# Nanobody design against a Thermus HEPN domain-containing protein

The target is a HEPN domain-containing protein from Thermus, a mostly helical protein; the sequence used here may be one domain of it. The binder is a nanobody, a single antibody domain that contacts its target through three loops (CDR1, CDR2 and CDR3) and, in this case, a good deal of the framework between them.

Target sequence: MRGEAERWLRRALEDLDAAFSLEASRHPDVLAFLAQQAVEKALKAVWVQLGLLPPRTHDLAYLWEEVEDKVKASLNPDHLDFLTRFGVQARYPDLEVLPEEAREALSLAQVLVAELRRWLHDR

Starting design: EVQLVESGGGLVQTGGSLRLSCTASGSFTDFNSMGWYRQVPGTQYELVAGIKSNGQTIYEDSVKGRFTISRDNAKNTLYLQMNSLKPEDTGMYYCAGINVQALIFSWGQGTQVTVSS

In silico complex, binder last:
Amino acid sequence: MRGEAERWLRRALEDLDAAFSLEASRHPDVLAFLAQQAVEKALKAVWVQLGLLPPRTHDLAYLWEEVEDKVKASLNPDHLDFLTRFGVQARYPDLEVLPEEAREALSLAQVLVAELRRWLHDR
Amino acid sequence: EVQLVESGGGLVQTGGSLRLSCTASGSFTDFNSMGWYRQVPGTQYELVAGIKSNGQTIYEDSVKGRFTISRDNAKNTLYLQMNSLKPEDTGMYYCAGINVQALIFSWGQGTQVTVSS
Repeated sequence: MRGEAERWLRRALEDLDAAFSLEASRHPDVLAFLAQQAVEKALKAVWVQLGLLPPRTHDLAYLWEEVEDKVKASLNPDHLDFLTRFGVQARYPDLEVLPEEAREALSLAQVLVAELRRWLHDR
Repeated sequence: EVQLVESGGGLVQTGGSLRLSCTASGSFTDFNSMGWYRQVPGTQYELVAGIKSNGQTIYEDSVKGRFTISRDNAKNTLYLQMNSLKPEDTGMYYCAGINVQALIFSWGQGTQVTVSS
């Protein structure tokens, strides 16, 4: 694994580790945001591992689509679009995150980060 | 790579108790955070209980006062003591752990808990 890819993955795992300290009923917005950030950072670790410069975007489906043919994994674009919402919620003050949505976001992020981490670990 | 293996699930009556165990192929002292997740039928995974390396614990509201997370570092084992079980506690229970510095994120195969009315 390249040193910069390792730094991106470490930041992704820091976000998941922080999420282990949050209750969805009390902090659904922060929990959902950390879930999106963890996947974004893991995808950017993949970009850097492939020698690419990751763009400044929160769009997870875009980040995945540009590398999916080079990565032996299968990520569901609908899950990536769902998570993307929580990376941009600060620009949409009417967007409210429900506890169930935060639980779903964390659940998806854990599966996705584990998949991307496994691919990066084999490099 | 650290493997996590859960055990202790089973069928139990409402009001009963179970103790889940999770063993690691490596040292538990290496994990920043460990926790128990469950997948309740028709829902996504939810964090049931978590424990930090400094001993801090967190519980989902629906299990507070009934469940206790603990760990035994000498045995590399994480426990979830489940008391006063309810049918809504039915699900597959998973052990998970994160070591940020070593880039480890481990997730077990799960153990089934079924609470009959």

Every structure and every binding effect described on this page was computed; none was measured. Residues are numbered sequentially along each chain shown, not by an antibody scheme.

## The starting design and how it sat

The starting nanobody was modeled against a helical face of the target, with CDR3 at the center. Binder residues Ile98, Val100, Leu103 and Phe105 lay against a largely greasy patch that included target Leu9, Leu13, Leu16, Phe20 and Ala114. In CDR1, binder Ser33 hydrogen-bonded to target Asp17 and touched target Phe20.

CDR2 reached the end of that helix and the loop after it. Binder Lys52 formed a salt bridge with target Asp17, and binder Ile58 rested on target Ser21, Leu22 and Glu23. The framework added charged pairs around the rim: binder Glu1 with target Arg117, Glu60 with Arg103, and Lys64 with Glu23. Binder Tyr37, Tyr45 and Trp107 filled in along the target's other helix, near Ser107 and Gln110.

This was the first working design. Each variant below was built on the working design of its moment.

## Tyr59Val

What was modeled in this case was Tyr59Val, in CDR2, and it appeared to leave binding to the target about the same. Binder Tyr59 had only grazed target Glu23, and valine did likewise. The exchange removed an aromatic ring and a hydroxyl, but neither had been doing much at the interface, which probably explains the small effect. Nearby, binder Lys64 now sat close to target Arg26, a pairing of like charges. The starting design remained the working design.

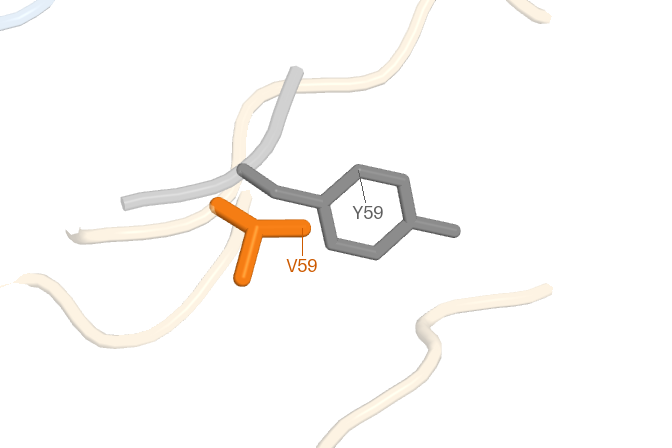
Close-up of Tyr59Val, with the old side chain in gray and the new one in orange; target residues are colored blue in these views, but none is close enough to be drawn here. Each close-up shows one of several predicted models, with close polar atoms joined by dashes; the text counts only contacts that most of the models share.

## Asn32Arg

According to the structural model, Asn32Arg, in CDR1, decreased binding to the target by a large margin. Binder Asn32 had made only slight contact with target Asp17. An arginine might look attractive beside an acid, yet the model could not place this variant reliably, so no new contact can be read from it. Arginine is much longer than asparagine, and a plausible inference is that its bulk did not fit there. The substitution was dropped.

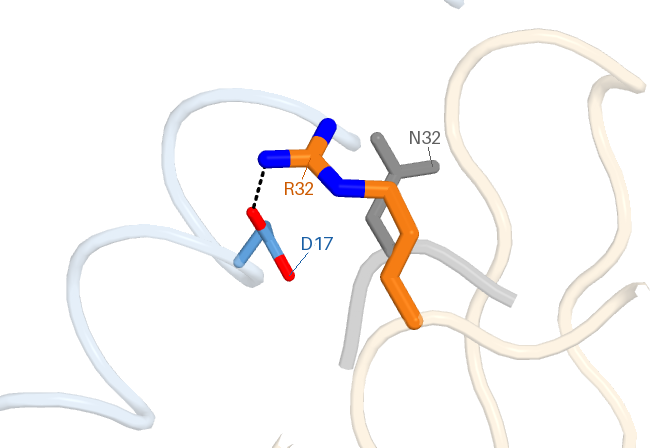
Close-up of Asn32Arg, with target Asp17 drawn.

## Lys52Arg with Ile104Asn

Scoring Lys52Arg in CDR2 together with Ile104Asn in CDR3 suggested poorer binding to the target. Arginine kept the positive charge of Lys52, its salt bridge with target Asp17 and a hydrogen bond to that residue's backbone. It also spread over target Phe20 and Ser21, though the old hydrogen bond to Ser21 was gone. Binder Asn104, like the isoleucine before it, lay only at the edge of target Leu13 and Arg117.

Elsewhere, binder Tyr37 came away from target Phe20, and Tyr45 lost its backbone hydrogen bond to target Ser107. Binder Gln44 moved from target Glu104 to His79, while Glu1 gained a hydrogen bond to His121. The losses may have outweighed the gains, but the pair cannot be split into separate effects. The starting design still stood.

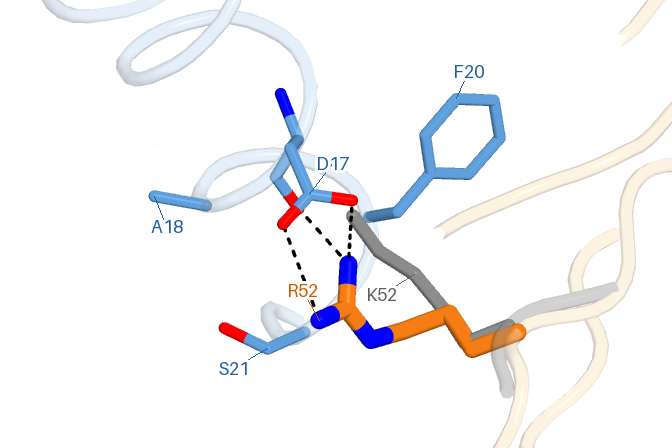
Close-up of Lys52Arg, with the old binder laid onto the new pose and target Asp17, Ala18, Phe20 and Ser21 drawn.

## Lys52Asn

There was reason to expect that Lys52Asn, in CDR2, made binding to the target stronger. The contacts alone would not have suggested it. Binder Lys52 had held target Asp17 through a salt bridge and a backbone hydrogen bond, and had also hydrogen-bonded to Ser21; Asn52 merely brushed Ser21. One cautious inference is that a compact, uncharged side chain was easier to accommodate here than a long charged one. Lys52Asn was carried forward, giving a new working design. In it, binder Tyr59 made a backbone hydrogen bond to target Glu23.

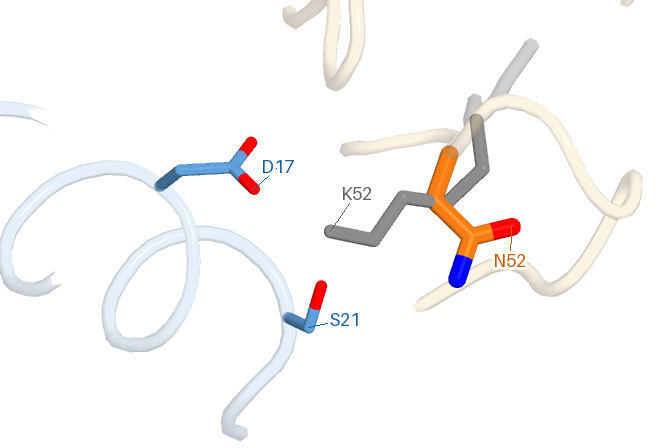
Close-up of Lys52Asn, with target Asp17 and Ser21 drawn.

## Leu103Lys

The Leu103Lys variant, changed in CDR3, was predicted to be a far weaker binder than the working design. Binder Leu103 had nestled among target Glu6, Leu9, Arg10 and Leu13, while its backbone hydrogen-bonded to Arg117. With lysine the modeled pose was unreliable, so the fate of those contacts is unknown. The likely trouble was a positive charge put where a greasy side chain had met leucines, with target arginines close by. The working design was unchanged.

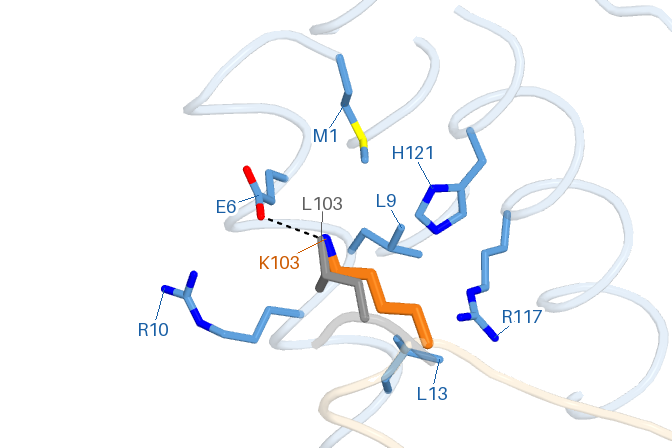
Close-up of Leu103Lys, with target Met1, Glu6, Leu9, Arg10, Leu13, Arg117 and His121 drawn.

## Ile98Arg

The Ile98Arg change, in CDR3, was predicted to hurt binding badly. Binder Ile98 had sat against target Leu16, Asp17 and Phe20. The arginine variant gave no dependable pose, so even the nearby acid, Asp17, cannot be credited with a new partner. It is reasonable to infer that a long, charged side chain was a poor replacement for a compact greasy one beside leucine and phenylalanine. The substitution was not kept.

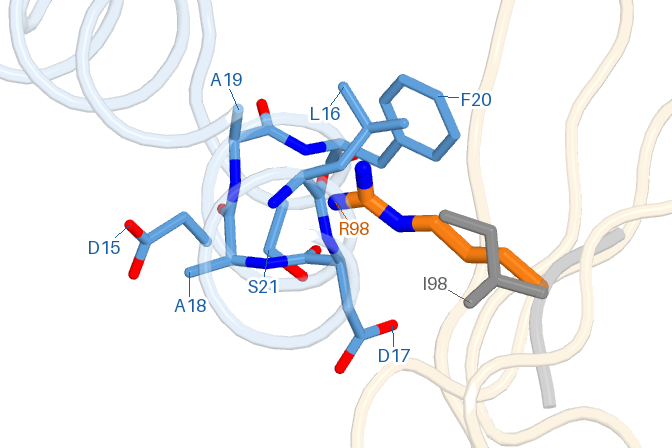
Close-up of Ile98Arg, with the variant laid onto the earlier design's pose and target Asp15, Leu16, Asp17, Ala18, Ala19, Phe20 and Ser21 drawn.

## Ile104Gln

What was modeled in this case was Ile104Gln, in CDR3, and it appeared to impair binding to the target severely. The direct contacts do not show why: glutamine, like isoleucine, only skimmed target Leu13 and Arg117. The visible differences lay elsewhere. Binder Ser33 lost its hydrogen bond to target Asp17, Tyr37 left Phe20, and Ile58 left Ser21, while Gln44 gained a hydrogen bond to His79. How a change at position 104 would cause these shifts is unclear. The working design kept its isoleucine.

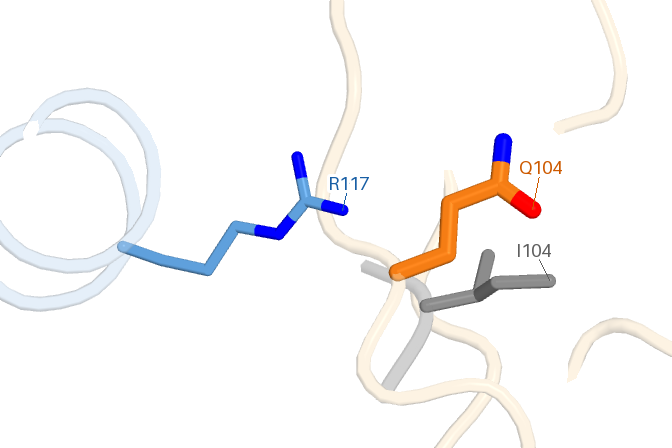
Close-up of Ile104Gln, with target Arg117 drawn.

## Tyr59Asn with Val100Met

According to the structural model, Tyr59Asn in CDR2 combined with Val100Met in CDR3 decreased binding to the target by a wide margin. Binder Asn59 had no steady contact, where Tyr59 had made a backbone hydrogen bond to target Glu23. Binder Val100 had touched target Arg10, Leu13, Glu14 and Asp17; Met100 kept its packing only on Leu13 and added a backbone hydrogen bond to Arg10.

Around them, binder Ala102 and Ile104 gained contacts with target Arg117, but Tyr45 left Val111, Phe105 left Leu16, and Gln101 lost its backbone hydrogen bond to Arg10. Methionine's longer side chain may have suited the spot less well than valine, though this variant alone cannot apportion blame. Neither substitution was kept.

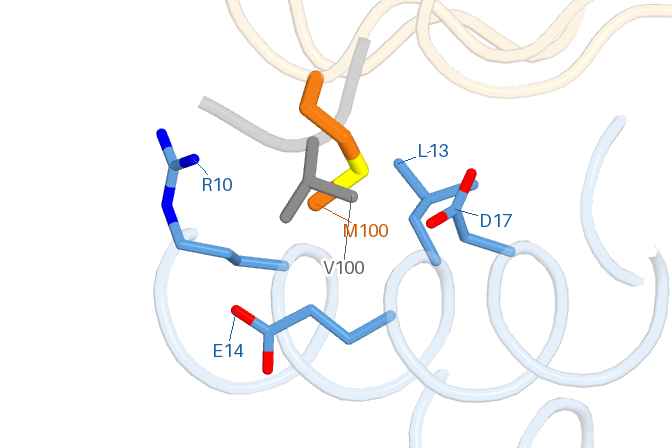
Close-up of Val100Met, with target Arg10, Leu13, Glu14 and Asp17 drawn.

## Tyr59Gly

Scoring Tyr59Gly, in CDR2, suggested poorer binding to the target. The backbone hydrogen bond from binder Tyr59 to target Glu23 disappeared, and neighboring Ile58 lost its packing on Ser21 and Glu23. Binder Tyr37 also came off target Phe20. Gains by binder Leu47 at target Ser107 and by Phe105 at Val113 did not offset this in the prediction. Glycine has no side chain and leaves the backbone more flexible, which may have loosened this stretch of CDR2. The working design stayed as it was.

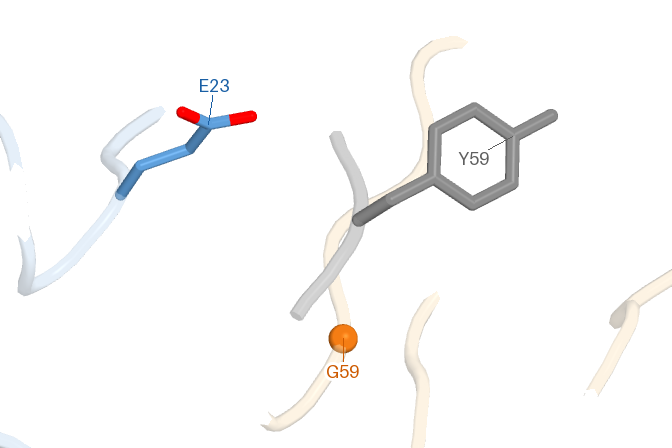
Close-up of Tyr59Gly, with target Glu23 drawn.

## Val100Ile with Phe105Leu

There was reason to expect that Val100Ile and Phe105Leu, both in CDR3, together made binding to the target stronger. Binder Ile100 kept valine's contacts with target Arg10, Leu13, Glu14 and Asp17. Binder Phe105 had packed on target Leu16, Phe20, Gln110 and Ala114; Leu105 instead met Leu13, Leu16, Val113 and Ala114, an almost wholly greasy set. Binder Trp107 also reached target Val111.

Leucine is smaller than phenylalanine and not aromatic, and may have matched these aliphatic neighbors more closely. Still, the substitutions came together, so the predicted gain belongs to the pair. Both were carried forward into a new working design.

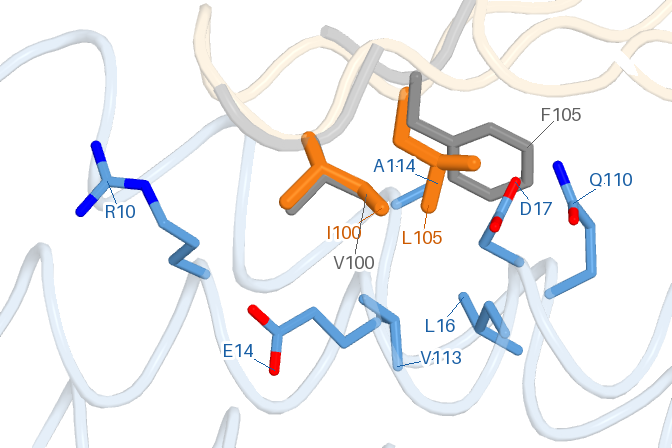
Close-up of Phe105Leu and Val100Ile, with target Arg10, Glu14, Leu16, Asp17, Gln110, Val113 and Ala114 drawn.

## Asn52His

The Asn52His variant, changed in CDR2, was predicted to be a weaker binder than the working design. On contacts alone it looked richer: binder His52 packed on target Asp17, Phe20 and Ser21 and hydrogen-bonded to the backbone of Ser21, where Asn52 had only brushed that serine. But binder Leu47 left target Leu106, and Ile100 exchanged its packing on Arg10 for a backbone hydrogen bond. Histidine's larger ring may have come at a cost to the fit nearby. Asn52 was retained.

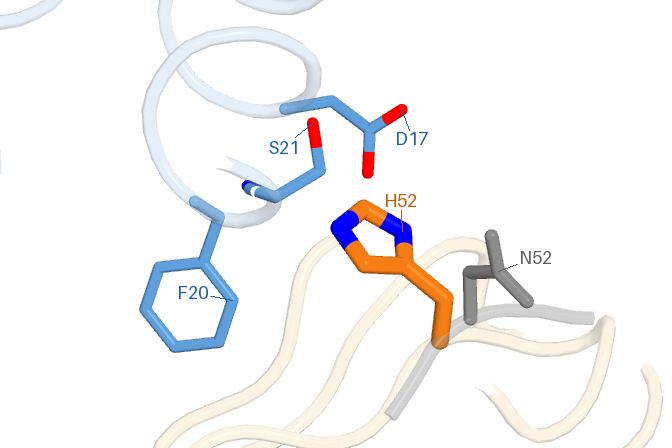
Close-up of Asn52His, with target Asp17, Phe20 and Ser21 drawn.

## Ser33Gly

The Ser33Gly change, in CDR1, was predicted to hurt binding strongly. Binder Ser33 had both hydrogen-bonded to target Asp17 and packed on Phe20. Gly33 still reached Asp17, now through its backbone, but no longer packed on Phe20. Farther off, binder Trp107 lost target Val111. The simplest inference is that the small serine side chain had been useful, and glycine had nothing to put in its place. The working design kept Ser33.

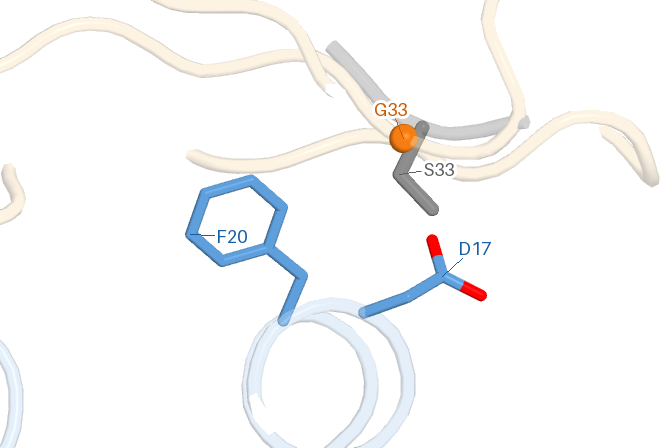
Close-up of Ser33Gly, with target Asp17 and Phe20 drawn.

## Ser33Val with Gln101Glu

What was modeled in this case was Ser33Val in CDR1 with Gln101Glu in CDR3, and the pair appeared to impair binding to the target greatly. Binder Val33 kept its packing on target Phe20 but lost the hydrogen bond to Asp17, as expected of a side chain with no polar group. Binder Glu101 kept its backbone hydrogen bond to target Arg10 and added a salt bridge to it.

Binder Asp61 also turned from target Ser25 to a salt bridge with Arg103, while Ile58 left Ser21 and Ile98 left Asp17. New charged pairs evidently did not rescue the prediction, but the two substitutions' shares remain unknown. Neither was adopted.

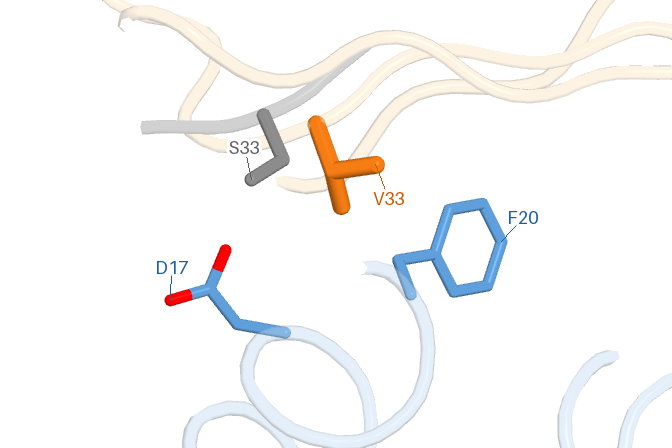
Close-up of Ser33Val, with target Asp17 and Phe20 drawn.

## Tyr59Asn

According to the structural model, Tyr59Asn, in CDR2 and this time on its own, left binding to the target about the same. The backbone hydrogen bond to target Glu23 faded to a glancing contact, binder Tyr45 left Val111, and Ile58 left Phe20. These losses seem to have mattered little, so the tyrosine side chain was probably not essential. The result also hints that Val100Met did more of the harm in the earlier pairing, although the surrounding design had since changed. Tyr59 stayed.

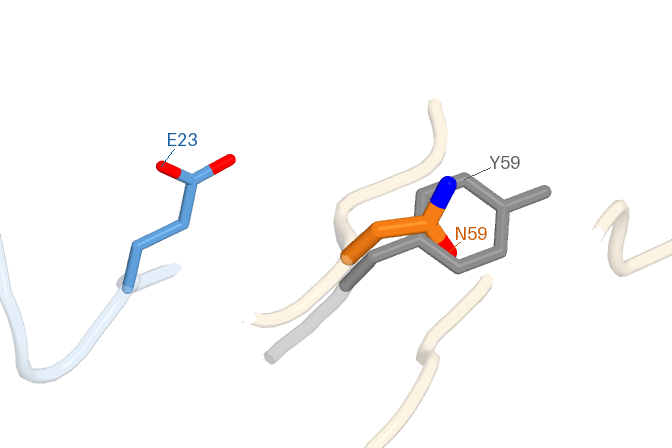
Close-up of Tyr59Asn, with target Glu23 drawn.

## Tyr59Leu

Scoring Tyr59Leu, in CDR2, suggested essentially unchanged binding to the target. Binder Leu59 also swapped the backbone hydrogen bond to target Glu23 for a passing touch. A greasy side chain thus fared much like a polar one, which fits a position at the margin of the contact where side-chain chemistry counts for little. The working design was not altered.

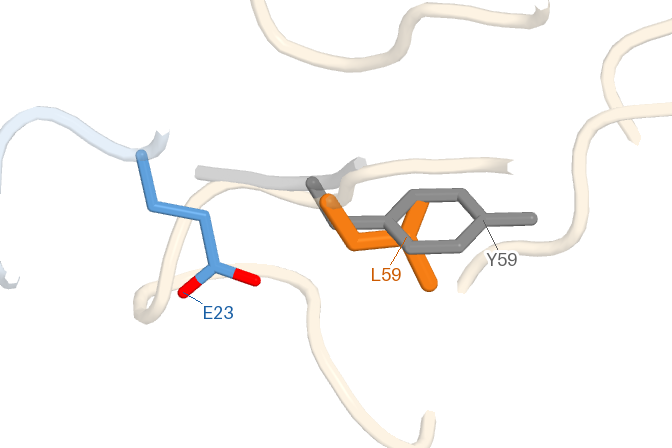
Close-up of Tyr59Leu, with target Glu23 drawn.

## Ser33Leu

There was reason to expect that Ser33Leu, in CDR1, made binding to the target much weaker. Binder Ser33 had paired a hydrogen bond to target Asp17 with packing on Phe20. The leucine variant could not be placed with confidence, so its contacts are best left unread. Leucine is bulkier than serine and cannot hydrogen-bond through its side chain, and either property could account for the drop. Ser33 was kept.

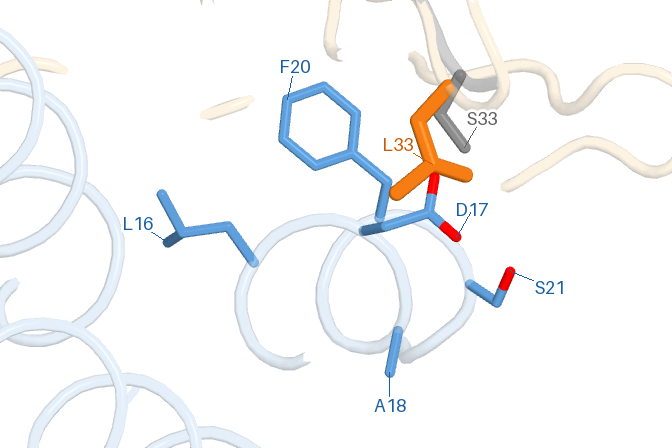
Close-up of Ser33Leu, with the variant laid onto the earlier design's pose and target Leu16, Asp17, Ala18, Phe20 and Ser21 drawn.

## Ile100Asn with Leu105Asp

The variant combining Ile100Asn and Leu105Asp, both in CDR3, was predicted to be a far weaker binder than the working design. Binder Ile100 had packed on target Arg10, Leu13, Glu14 and Asp17, and Leu105 on Leu13, Leu16, Val113 and Ala114. No trustworthy pose came with the replacements. A polar side chain and a charged one had been placed where greasy contacts dominated, a likely reason for the fall, though their effects cannot be separated. Both were rejected.

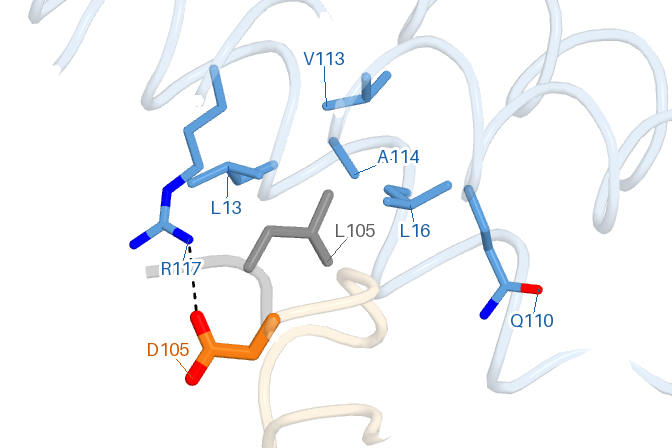
Close-up of Leu105Asp, with target Leu13, Leu16, Gln110, Val113, Ala114 and Arg117 drawn.

## Ile58Arg

The Ile58Arg change, in CDR2, was predicted to help binding. Binder Ile58 had packed on target Phe20, Ser21 and Glu23. Arg58 gave up Phe20 but held on to Ser21 and Glu23, and its side chain hydrogen-bonded to the backbone of Leu22. A positive charge beside an acidic residue is a sensible match, even though no salt bridge was modeled between them. Ile58Arg was carried forward into the working design.

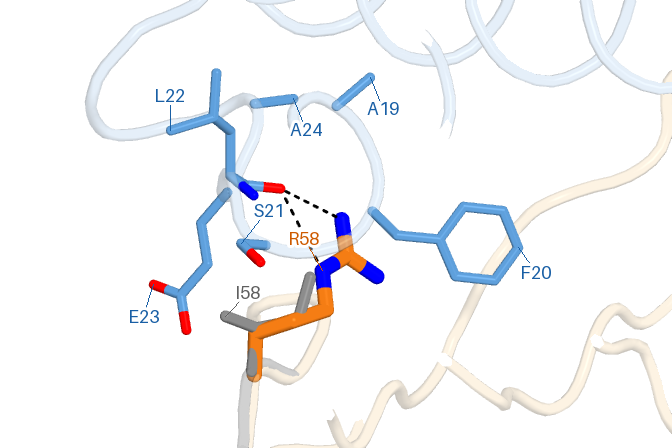
Close-up of Ile58Arg, with target Ala19, Phe20, Ser21, Leu22, Glu23 and Ala24 drawn.

## Leu103Phe with Leu105Met

What was modeled in this case was Leu103Phe with Leu105Met, both in CDR3, and together they appeared to impair binding to the target severely. Binder Leu103 had packed on target Glu6, Leu9, Arg10 and Leu13, and Leu105 on Leu13, Leu16, Val113 and Ala114. The new pose was too uncertain to interpret. Both newcomers were still greasy, so shape and size are likelier culprits than polarity, but which substitution mattered more is unknown. The leucines stayed.

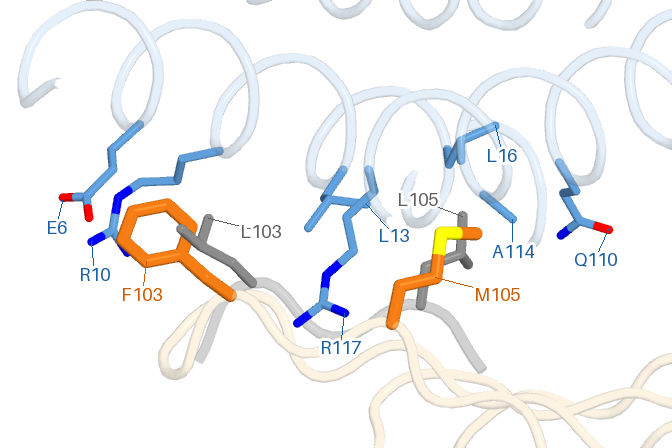
Close-up of Leu105Met and Leu103Phe, with target Glu6, Arg10, Leu13, Leu16, Gln110, Ala114 and Arg117 drawn.

## The final design

The overall best was the Ile58Arg variant, which also carried Lys52Asn, Val100Ile and Phe105Leu. It was predicted to bind far better than the starting design, and its modeled interface was a confident one.

Final design: EVQLVESGGGLVQTGGSLRLSCTASGSFTDFNSMGWYRQVPGTQYELVAGINSNGQTRYEDSVKGRFTISRDNAKNTLYLQMNSLKPEDTGMYYCAGINIQALILSWGQGTQVTVSS

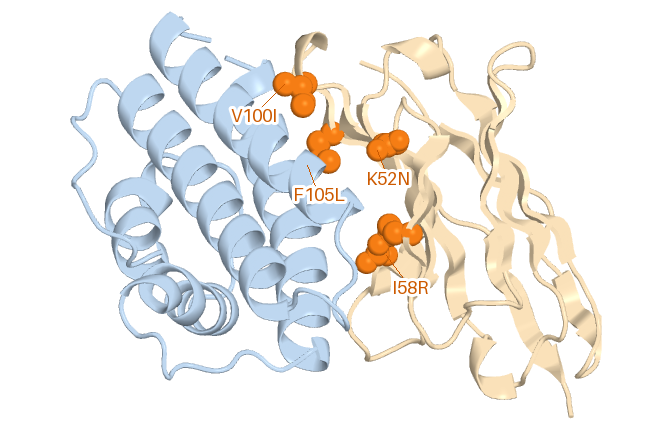
The whole final complex, with the target in pale blue, the binder in pale orange, and the side chains that differ from the start shown as orange spheres.

## What this target wants from a binder

The predictions favor a greasy CDR3 core. Binder positions 98, 100, 103 and 105 met the patch around target Leu9, Leu13, Leu16, Val113 and Ala114, and aliphatic side chains served best there: isoleucine at 98 and 100, leucine at 103 and 105. Charge at 98 or 103 was predicted to be very costly. Polar replacements at 100 and 105, and the larger or longer greasy ones at 103 and 105, also fared badly, but only in pairs. Position 104 also favored isoleucine over glutamine, for reasons its contacts do not reveal.

Position 33 called for serine, small enough to sit by target Phe20 and polar enough to hydrogen-bond to Asp17. Glycine and leucine each fell far short, as did valine when paired with Gln101Glu. Position 32 did not tolerate arginine.

In CDR2, position 52 favored asparagine over lysine and histidine, a warning that more contacts need not mean better predicted binding. Position 58 favored arginine, near target Glu23 and the backbone of Leu22. Position 59 was forgiving of valine, asparagine and leucine, but not of glycine.

Around the rim, the final model kept binder Glu1 and Glu60 paired with target Arg117 and Arg103, and Lys64 with Glu23. These framework positions were never varied, so their value is an inference from the contacts alone. On these predictions, a sound approach would be to preserve the aliphatic core and Ser33, keep bulk and charge away from positions 32 and 52, and place positive charge near target Glu23.